The target is a ubiquitin-like domain-containing protein from Tulasnella calospora MUT 4182: MSDFKLIVTDKLGRQVTVTANPSTTVDQLKELVADKTGLSGPEIILGKKNTYVIYSNGTATLSNYKIDERTPLFMRQ

The starting design is a 68-residue minibinder: SLELTPEEERAARIAVEMFREDVERGEVRRVPEEFRETVRLMKIYMVRNGEYELLEALREFVRAARRQ

Co-folded model of the target and the binder:
């Protein structure tokens, strides 16, 4: 199965887990997180945890950014 | 060009805020090479907002990260 779990941590350290696959786009990932948090998907900014990297291209896929089950993510608004 | 889309501007603001906090604490992290896109956005944002001291810090950081 190509689906994998991603852990997304917010500014307060709260964690959300979403299920995605390599073809999921960043915009789609934002919507998965929005569904679980009640936030507005378009307002969510996703990045690579413990770095300054922001995934700014919403149409890029997780595979384009080399995001996999081992990539810890952060979110901000 | 100094133009950012609204989403690029939000992304740049977040990255710059995180970088500024680390600079102020003296705790700037080493980051991976895929940082290039974000660096471009951060530089544009810093120029637009007159953050030239922080821009210089970012330039030093990027130069150090590329030295290999």
């Amino acid at each position: 199965m190509s689906d994998f779990k991603l852990i997304v941590t917010d500014k307060l350290g709260r964690q959300v887990t979403v299920t995605a696959n390599p073809s999921t786009t960043v915009d789609q990932l934002k919507e998965l997180v929005a569904d679980k948090t009640g936030l507005s998907g378009p307002e969510i900014i996703l990045g690579k945890k413990n770095t300054y990297v922001i995934y700014s291209n919403g149409t890029a896929t997780l595979s384009n950014y080399k995001i996999d089950e081992r990539t810890p993510l952060f979110m901000r608004q | 060009s100094l133009e950012l889309t609204p989403e690029e501007e939000r992304a740049a603001r977040i990255a710059v805020e995180m970088f500024r906090e680390d600079v102020e604490r003296g705790e700037v992290r080493r980051v991976p090479e895929e940082f290039r896109e974000t660096v471009r956005l951060m530089k544009i944002y810093m120029v637009r907002n007159g953050e030239y001291e922080l821009l210089e810090a970012l330039r030093e950081f990027v130069r150090a990260a590329r030295r290999q």

The site spans the target's loop residues N50 to N57, strand residues I45, F74 and R76, and helix residues including K30, P42 and Y65. The binder meets it with helix 1, helix 2 and the loop between them. All structures and outcomes here are computed, not measured. Each mutant is built from the best binder so far, called the working design, and compared with it.

Q: Binder loop residue R30 has no stable contact with the target. Is R30->P predicted to improve on the starting design?

A: Yes, it is a predicted improvement, and it becomes the working design. Proline makes no stable contact either, so the gain may come from stiffening the loop in a useful shape.

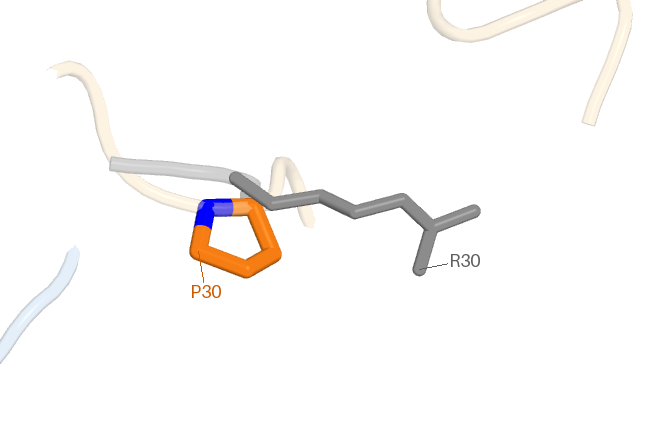
R30->P is shown with the old side chain gray and the new one orange; target residues, blue in close-ups, are too distant to appear here. Only one of the repeated predictions is pictured each time, with dashes for its possible hydrogen bonds; the description keeps to bonds found in a majority of the models.

Q: In the same loop, E34 forms a salt bridge with target K48 and rests against target V53. Should I expect E34->D to leave binding intact, or change it?

A: Expect a change for the better, and the mutation is kept. Aspartate loses the salt bridge and only grazes target V53 and Y65. Nearby packing shifts, with binder F61 now meeting target Y52. A shorter side chain may let the loop settle more comfortably.

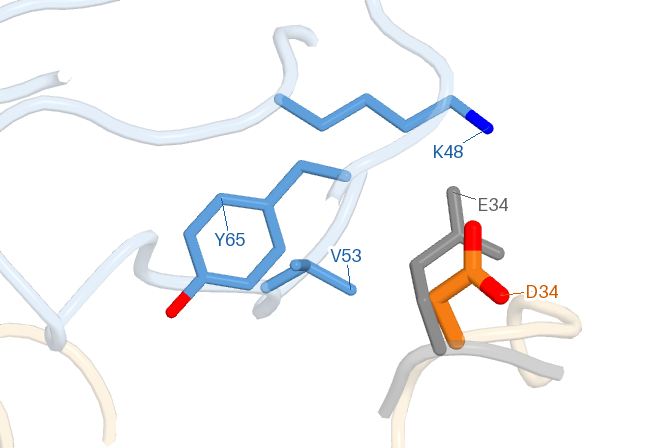
E34->D is shown with target K48, V53 and Y65.

Q: E37, in binder helix 2, hydrogen-bonds to target S56 and Y65 and lies against the Y65 ring. If E37->W were the only difference, would binding remain the same?

A: No, it is predicted to fall sharply, so E37 stays. Tryptophan keeps a hydrogen bond to target S56 but loses Y65. Its bulky ring probably cannot stand in for a carboxylate that accepts bonds from both hydroxyls.

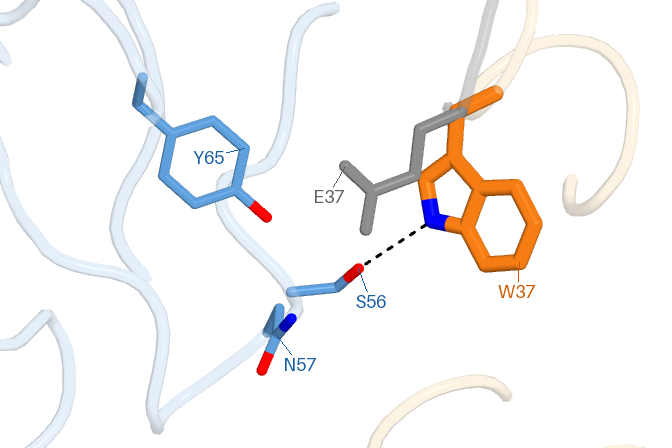
E37->W is shown with target S56, N57 and Y65.

Q: F61, in binder helix 3, leans on target Y52. Would F61->M strengthen the binder's grip?

A: Yes, modelled binding strengthens, and M61 joins the working design. Methionine only brushes target Y52, and binder V28 loses its contact with that ring, so the contacts do not explain the gain. A flexible side chain may simply fit better within the binder.

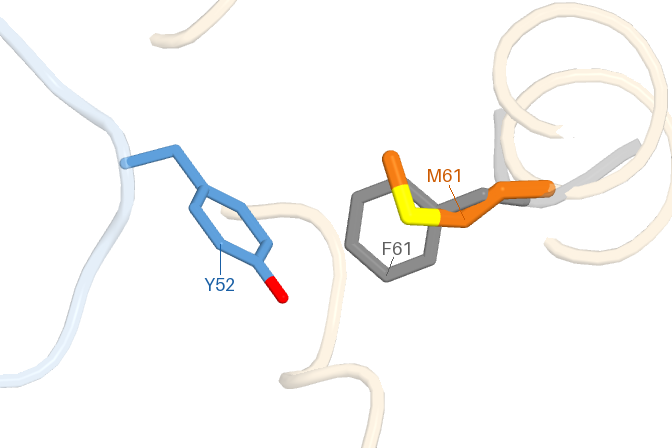
F61->M is shown with target Y52.

Q: In the working design, loop residue D34 now sits against target V53. What is the binding consequence of D34->Y?

A: Reduced predicted binding, so D34 stays. Tyrosine reaches target K66 instead, while binder F35 picks up target V53. Aspartate has outdone both glutamate and tyrosine, which suggests that this position prefers a short side chain.

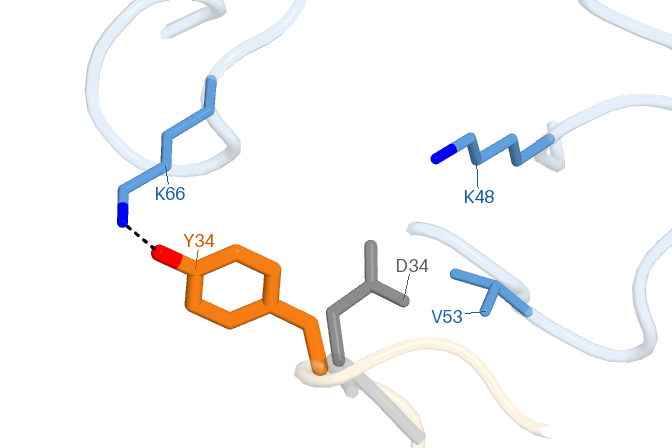
D34->Y is shown with target K48, V53 and K66.

Q: A57, in binder helix 3, makes no lasting target contact. Is A57->R an improvement over the working design?

A: No, it is predicted to be on par, and it is not kept. Arginine also finds no steady partner on the target, which probably explains why the added size and charge matter little.

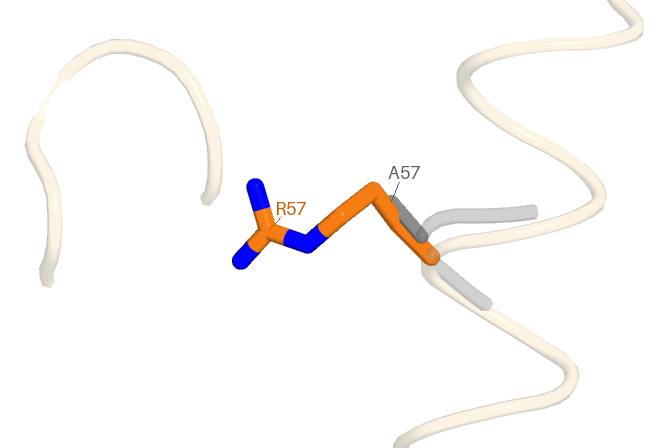
A57->R is shown with no target residue near enough to draw.

Q: In binder helix 1, E7 forms a salt bridge with target K30. F19 in that helix and F35 in helix 2 both touch target Y52. Should I expect E7->D/F19->W/F35->Y to leave binding intact, or change it?

A: Expect a large change for the worse, and the mutant is dropped. The shorter D7 loses the salt bridge, W19 stays on target Y52, and Y35 shifts to target V53. Lost charge pairing and crowding around Y52 are both plausible causes, but no single mutation can be blamed.

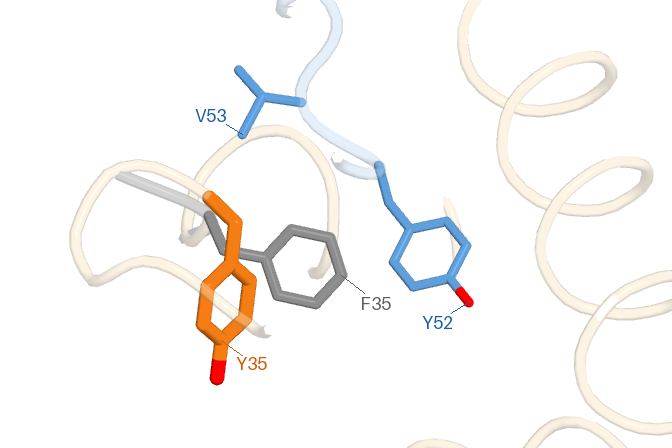
F35->Y is shown with target Y52 and V53.

Q: Binder I14, in helix 1, contacts target I45 and R76. Binder loop residue R29 lies along target N50 and Y52, with a backbone hydrogen bond to Y52, while V47 in helix 2 has no stable target contact. If I14->V/R29->K/V47->I were the only difference, would binding remain the same?

A: No, it is predicted to increase, and all three mutations carry forward. V14 keeps the old contacts and adds target I54, K29 preserves what arginine did, and I47 remains off the interface. The smaller valine may seat helix 1 better, although its contribution is not isolated.

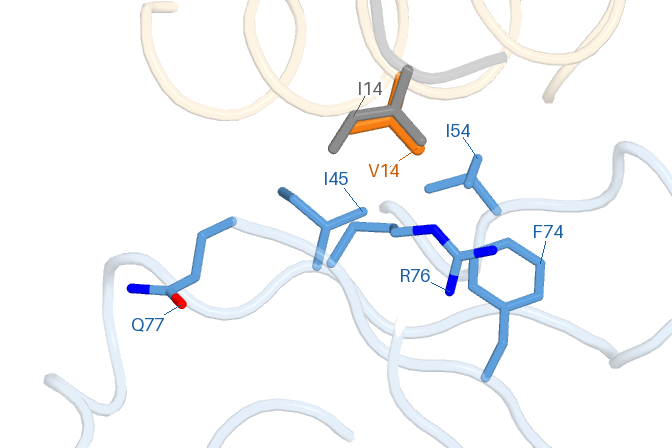
I14->V is shown with target I45, I54, F74, R76 and Q77.

Q: Binder E37 still hydrogen-bonds to target S56 and Y65. Would E37->M strengthen the grip?

A: No, the modelled grip weakens, and glutamate is retained. Methionine makes no steady target contact, and a new salt bridge from binder D34 to target K48 does not compensate. Similar length seems insufficient without a good hydrogen-bond acceptor.

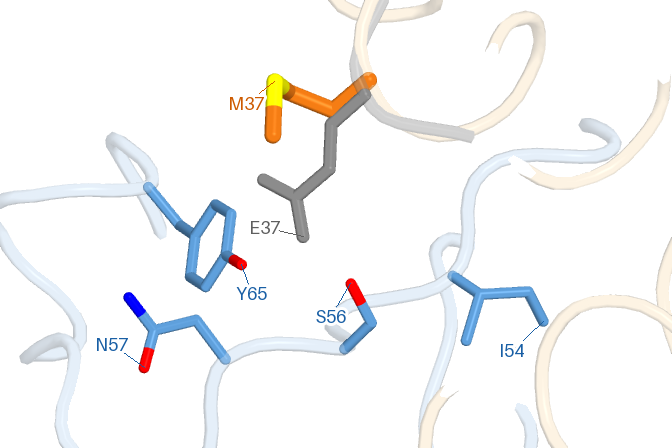
E37->M is shown with target I54, S56, N57 and Y65.

Q: F35, in binder helix 2, presses against target Y52. How would you summarise the effect of F35->L?

A: Reduced binding in the prediction, so F35 stays. Leucine touches both target Y52 and V53, but binder P32 comes off V53 and binder E37 no longer lies against target Y65. The phenyl ring may help position its neighbours in a way that leucine cannot.

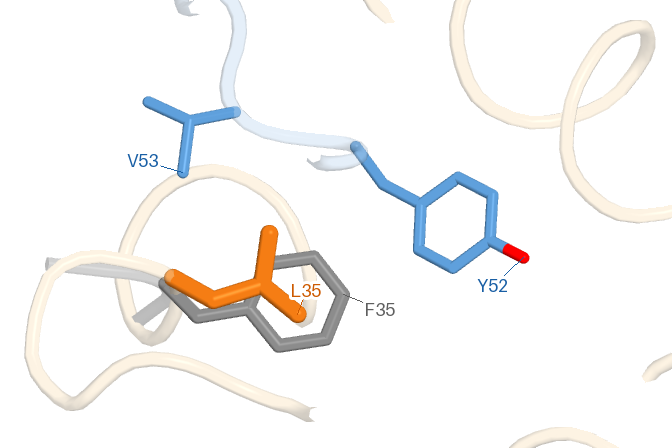
F35->L is shown with target Y52 and V53.

Q: Binder F19 meets target Y52 from helix 1. Is F19->R an improvement over the working design?

A: No, it is predicted to be a big step backward and is discarded. Arginine still reaches target Y52, but binder E37 and T38 lose their packing against target Y65 and V53, respectively. A charge in this hydrophobic position probably disturbs how the helices sit.

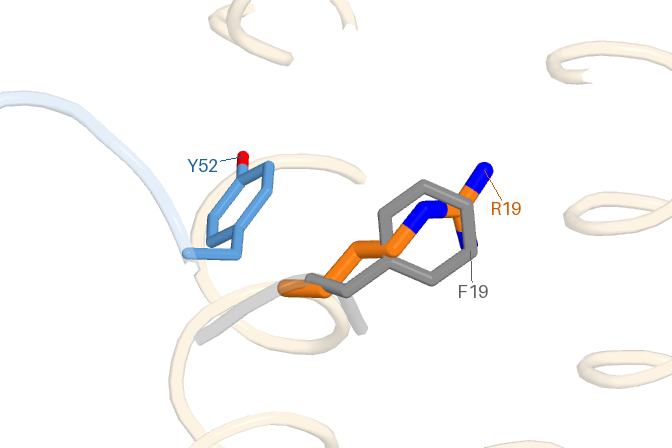
F19->R is shown with target Y52.

Q: Along binder helix 1, R10 hydrogen-bonds to the backbone of target P42, A15 grazes target Y52 and I54, and D22 both touches and hydrogen-bonds to Y52. Should I expect R10->F/A15->F/D22->S to leave binding intact, or change it?

A: Expect it to be far worse, so the working design stands. The mutant cannot be placed reliably on the target, leaving no new contacts to interpret. Lost hydrogen bonds or crowding at position 15 could be responsible, but their effects cannot be separated.

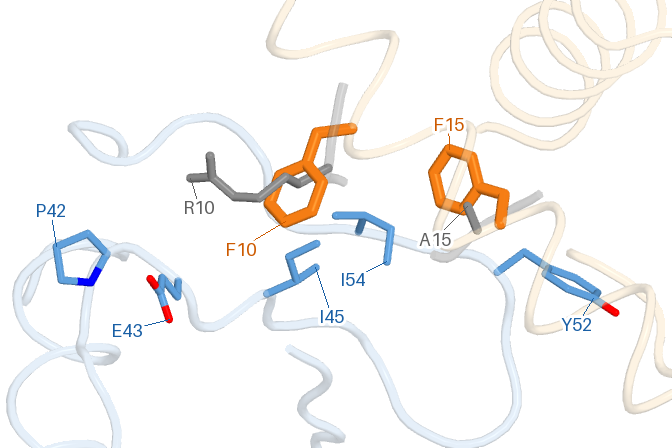
R10->F and A15->F are shown with target P42, E43, I45, Y52 and I54.

Q: Binder K29 contacts target N50 and Y52, binder F35 also touches Y52, and binder E37 bonds to target S56 and Y65. With K29->Q/F35->Y/E37->W, would binding remain the same?

A: No, computed binding drops steeply, and none of these is kept. Q29 and Y35 preserve the old contacts, whereas W37 only skims target S56. Tryptophan is the likeliest cause because it was very damaging alone, though the other mutations may contribute.

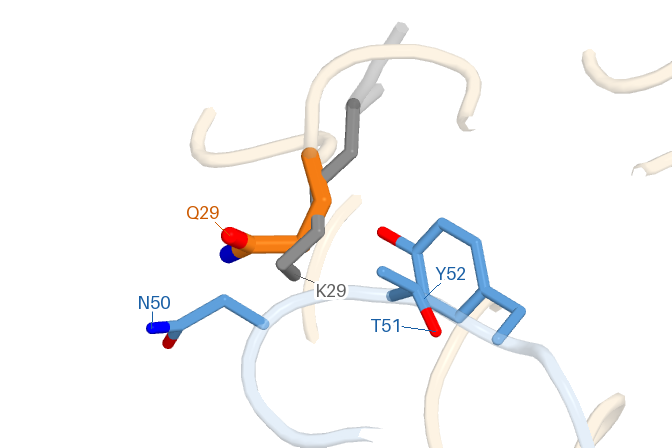
K29->Q is shown with target N50, T51 and Y52.

Q: Binder loop residue E27 makes only glancing contact with target Y52. Would E27->N strengthen the grip?

A: No, predicted binding stays roughly where it was, and E27 remains. Asparagine touches target Y52 just as lightly, and binder A15 settles against target I54 without evident benefit. The charge at this peripheral position appears to matter little.

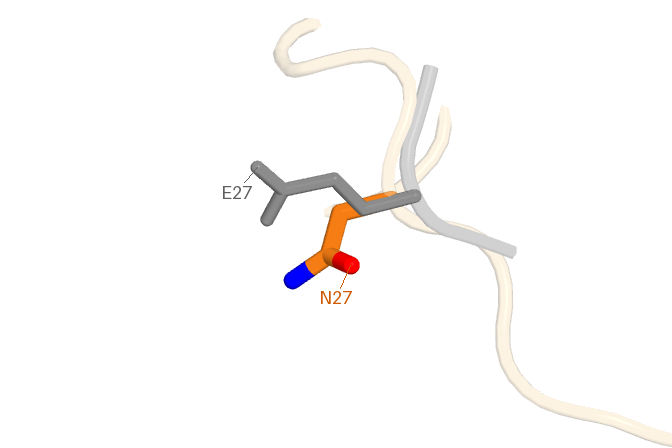
E27->N is shown with no target residue close enough to draw.

Q: Binder F19 rests on target Y52 from within helix 1. What is the binding consequence of F19->P?

A: Greatly reduced predicted binding, so F19 stays. Proline still touches target Y52, but binder A11, E37 and T38 each lose packing elsewhere. Lacking a backbone NH, proline probably distorts the helix. As with arginine, merely reaching Y52 does not seem to replace the support of a phenyl ring.

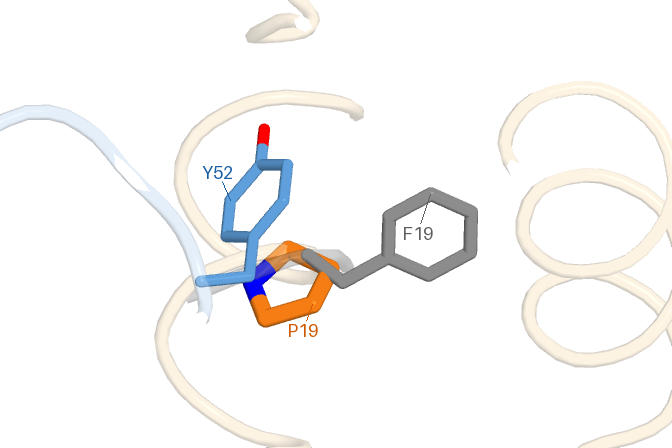
F19->P is shown with target Y52.

Q: From helix 2, binder E37 links target S56 and Y65 through hydrogen bonds. Is E37->K an improvement over the working design?

A: No, it is a large predicted step backward and is not adopted. Lysine scarcely reaches target S56 and loses Y65. Its positive amine cannot accept hydrogen bonds, which, alongside the tryptophan and methionine results, suggests that this spot favors an acceptor.

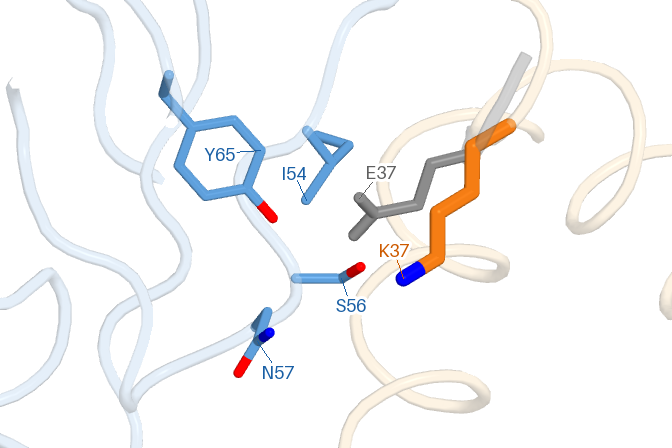
E37->K is shown with target I54, S56, N57 and Y65.

The best design overall carries I14->V/R29->K/R30->P/E34->D/V47->I/F61->M. Its interface is modelled with confidence, and it is predicted to bind far better than the start.

Its sequence is: SLELTPEEERAARVAVEMFREDVERGEVKPVPEDFRETVRLMKIYMIRNGEYELLEALREMVRAARRQ

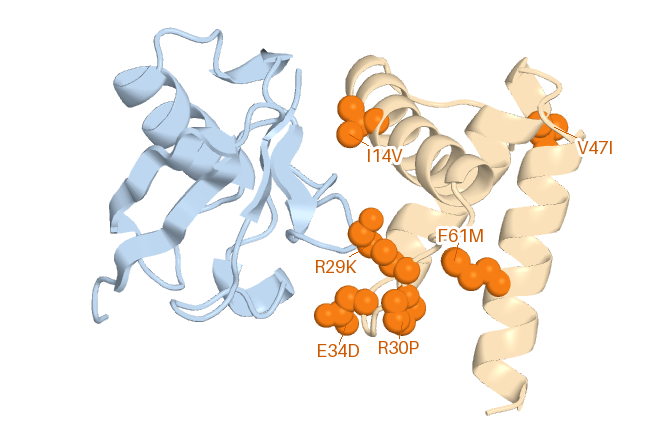
The final complex is shown with the target pale blue, the binder pale orange and the side chains that differ from the start as orange spheres.

The predictions favor a binder that surrounds target Y52, with phenylalanine at binder positions 19 and 35, packing from M18, a hydrogen bond from D22 and a backbone hydrogen bond from position 29. They also favor glutamate at 37 to engage target S56 and Y65. In the best model, the small side chains of binder A11, V14 and T38 cover the hydrophobic patch of target I45, V53 and I54. Binder E7 pairs with target K30, while binder R10 and R13 bond to the target backbone, although these polar contacts are not tested singly.

Around that core, the predictions prefer proline at binder position 30, a short aspartate at 34 and methionine over phenylalanine at 61. They argue against arginine or proline at 19, leucine at 35, tyrosine at 34, and hydrophobic or positively charged replacements for E37.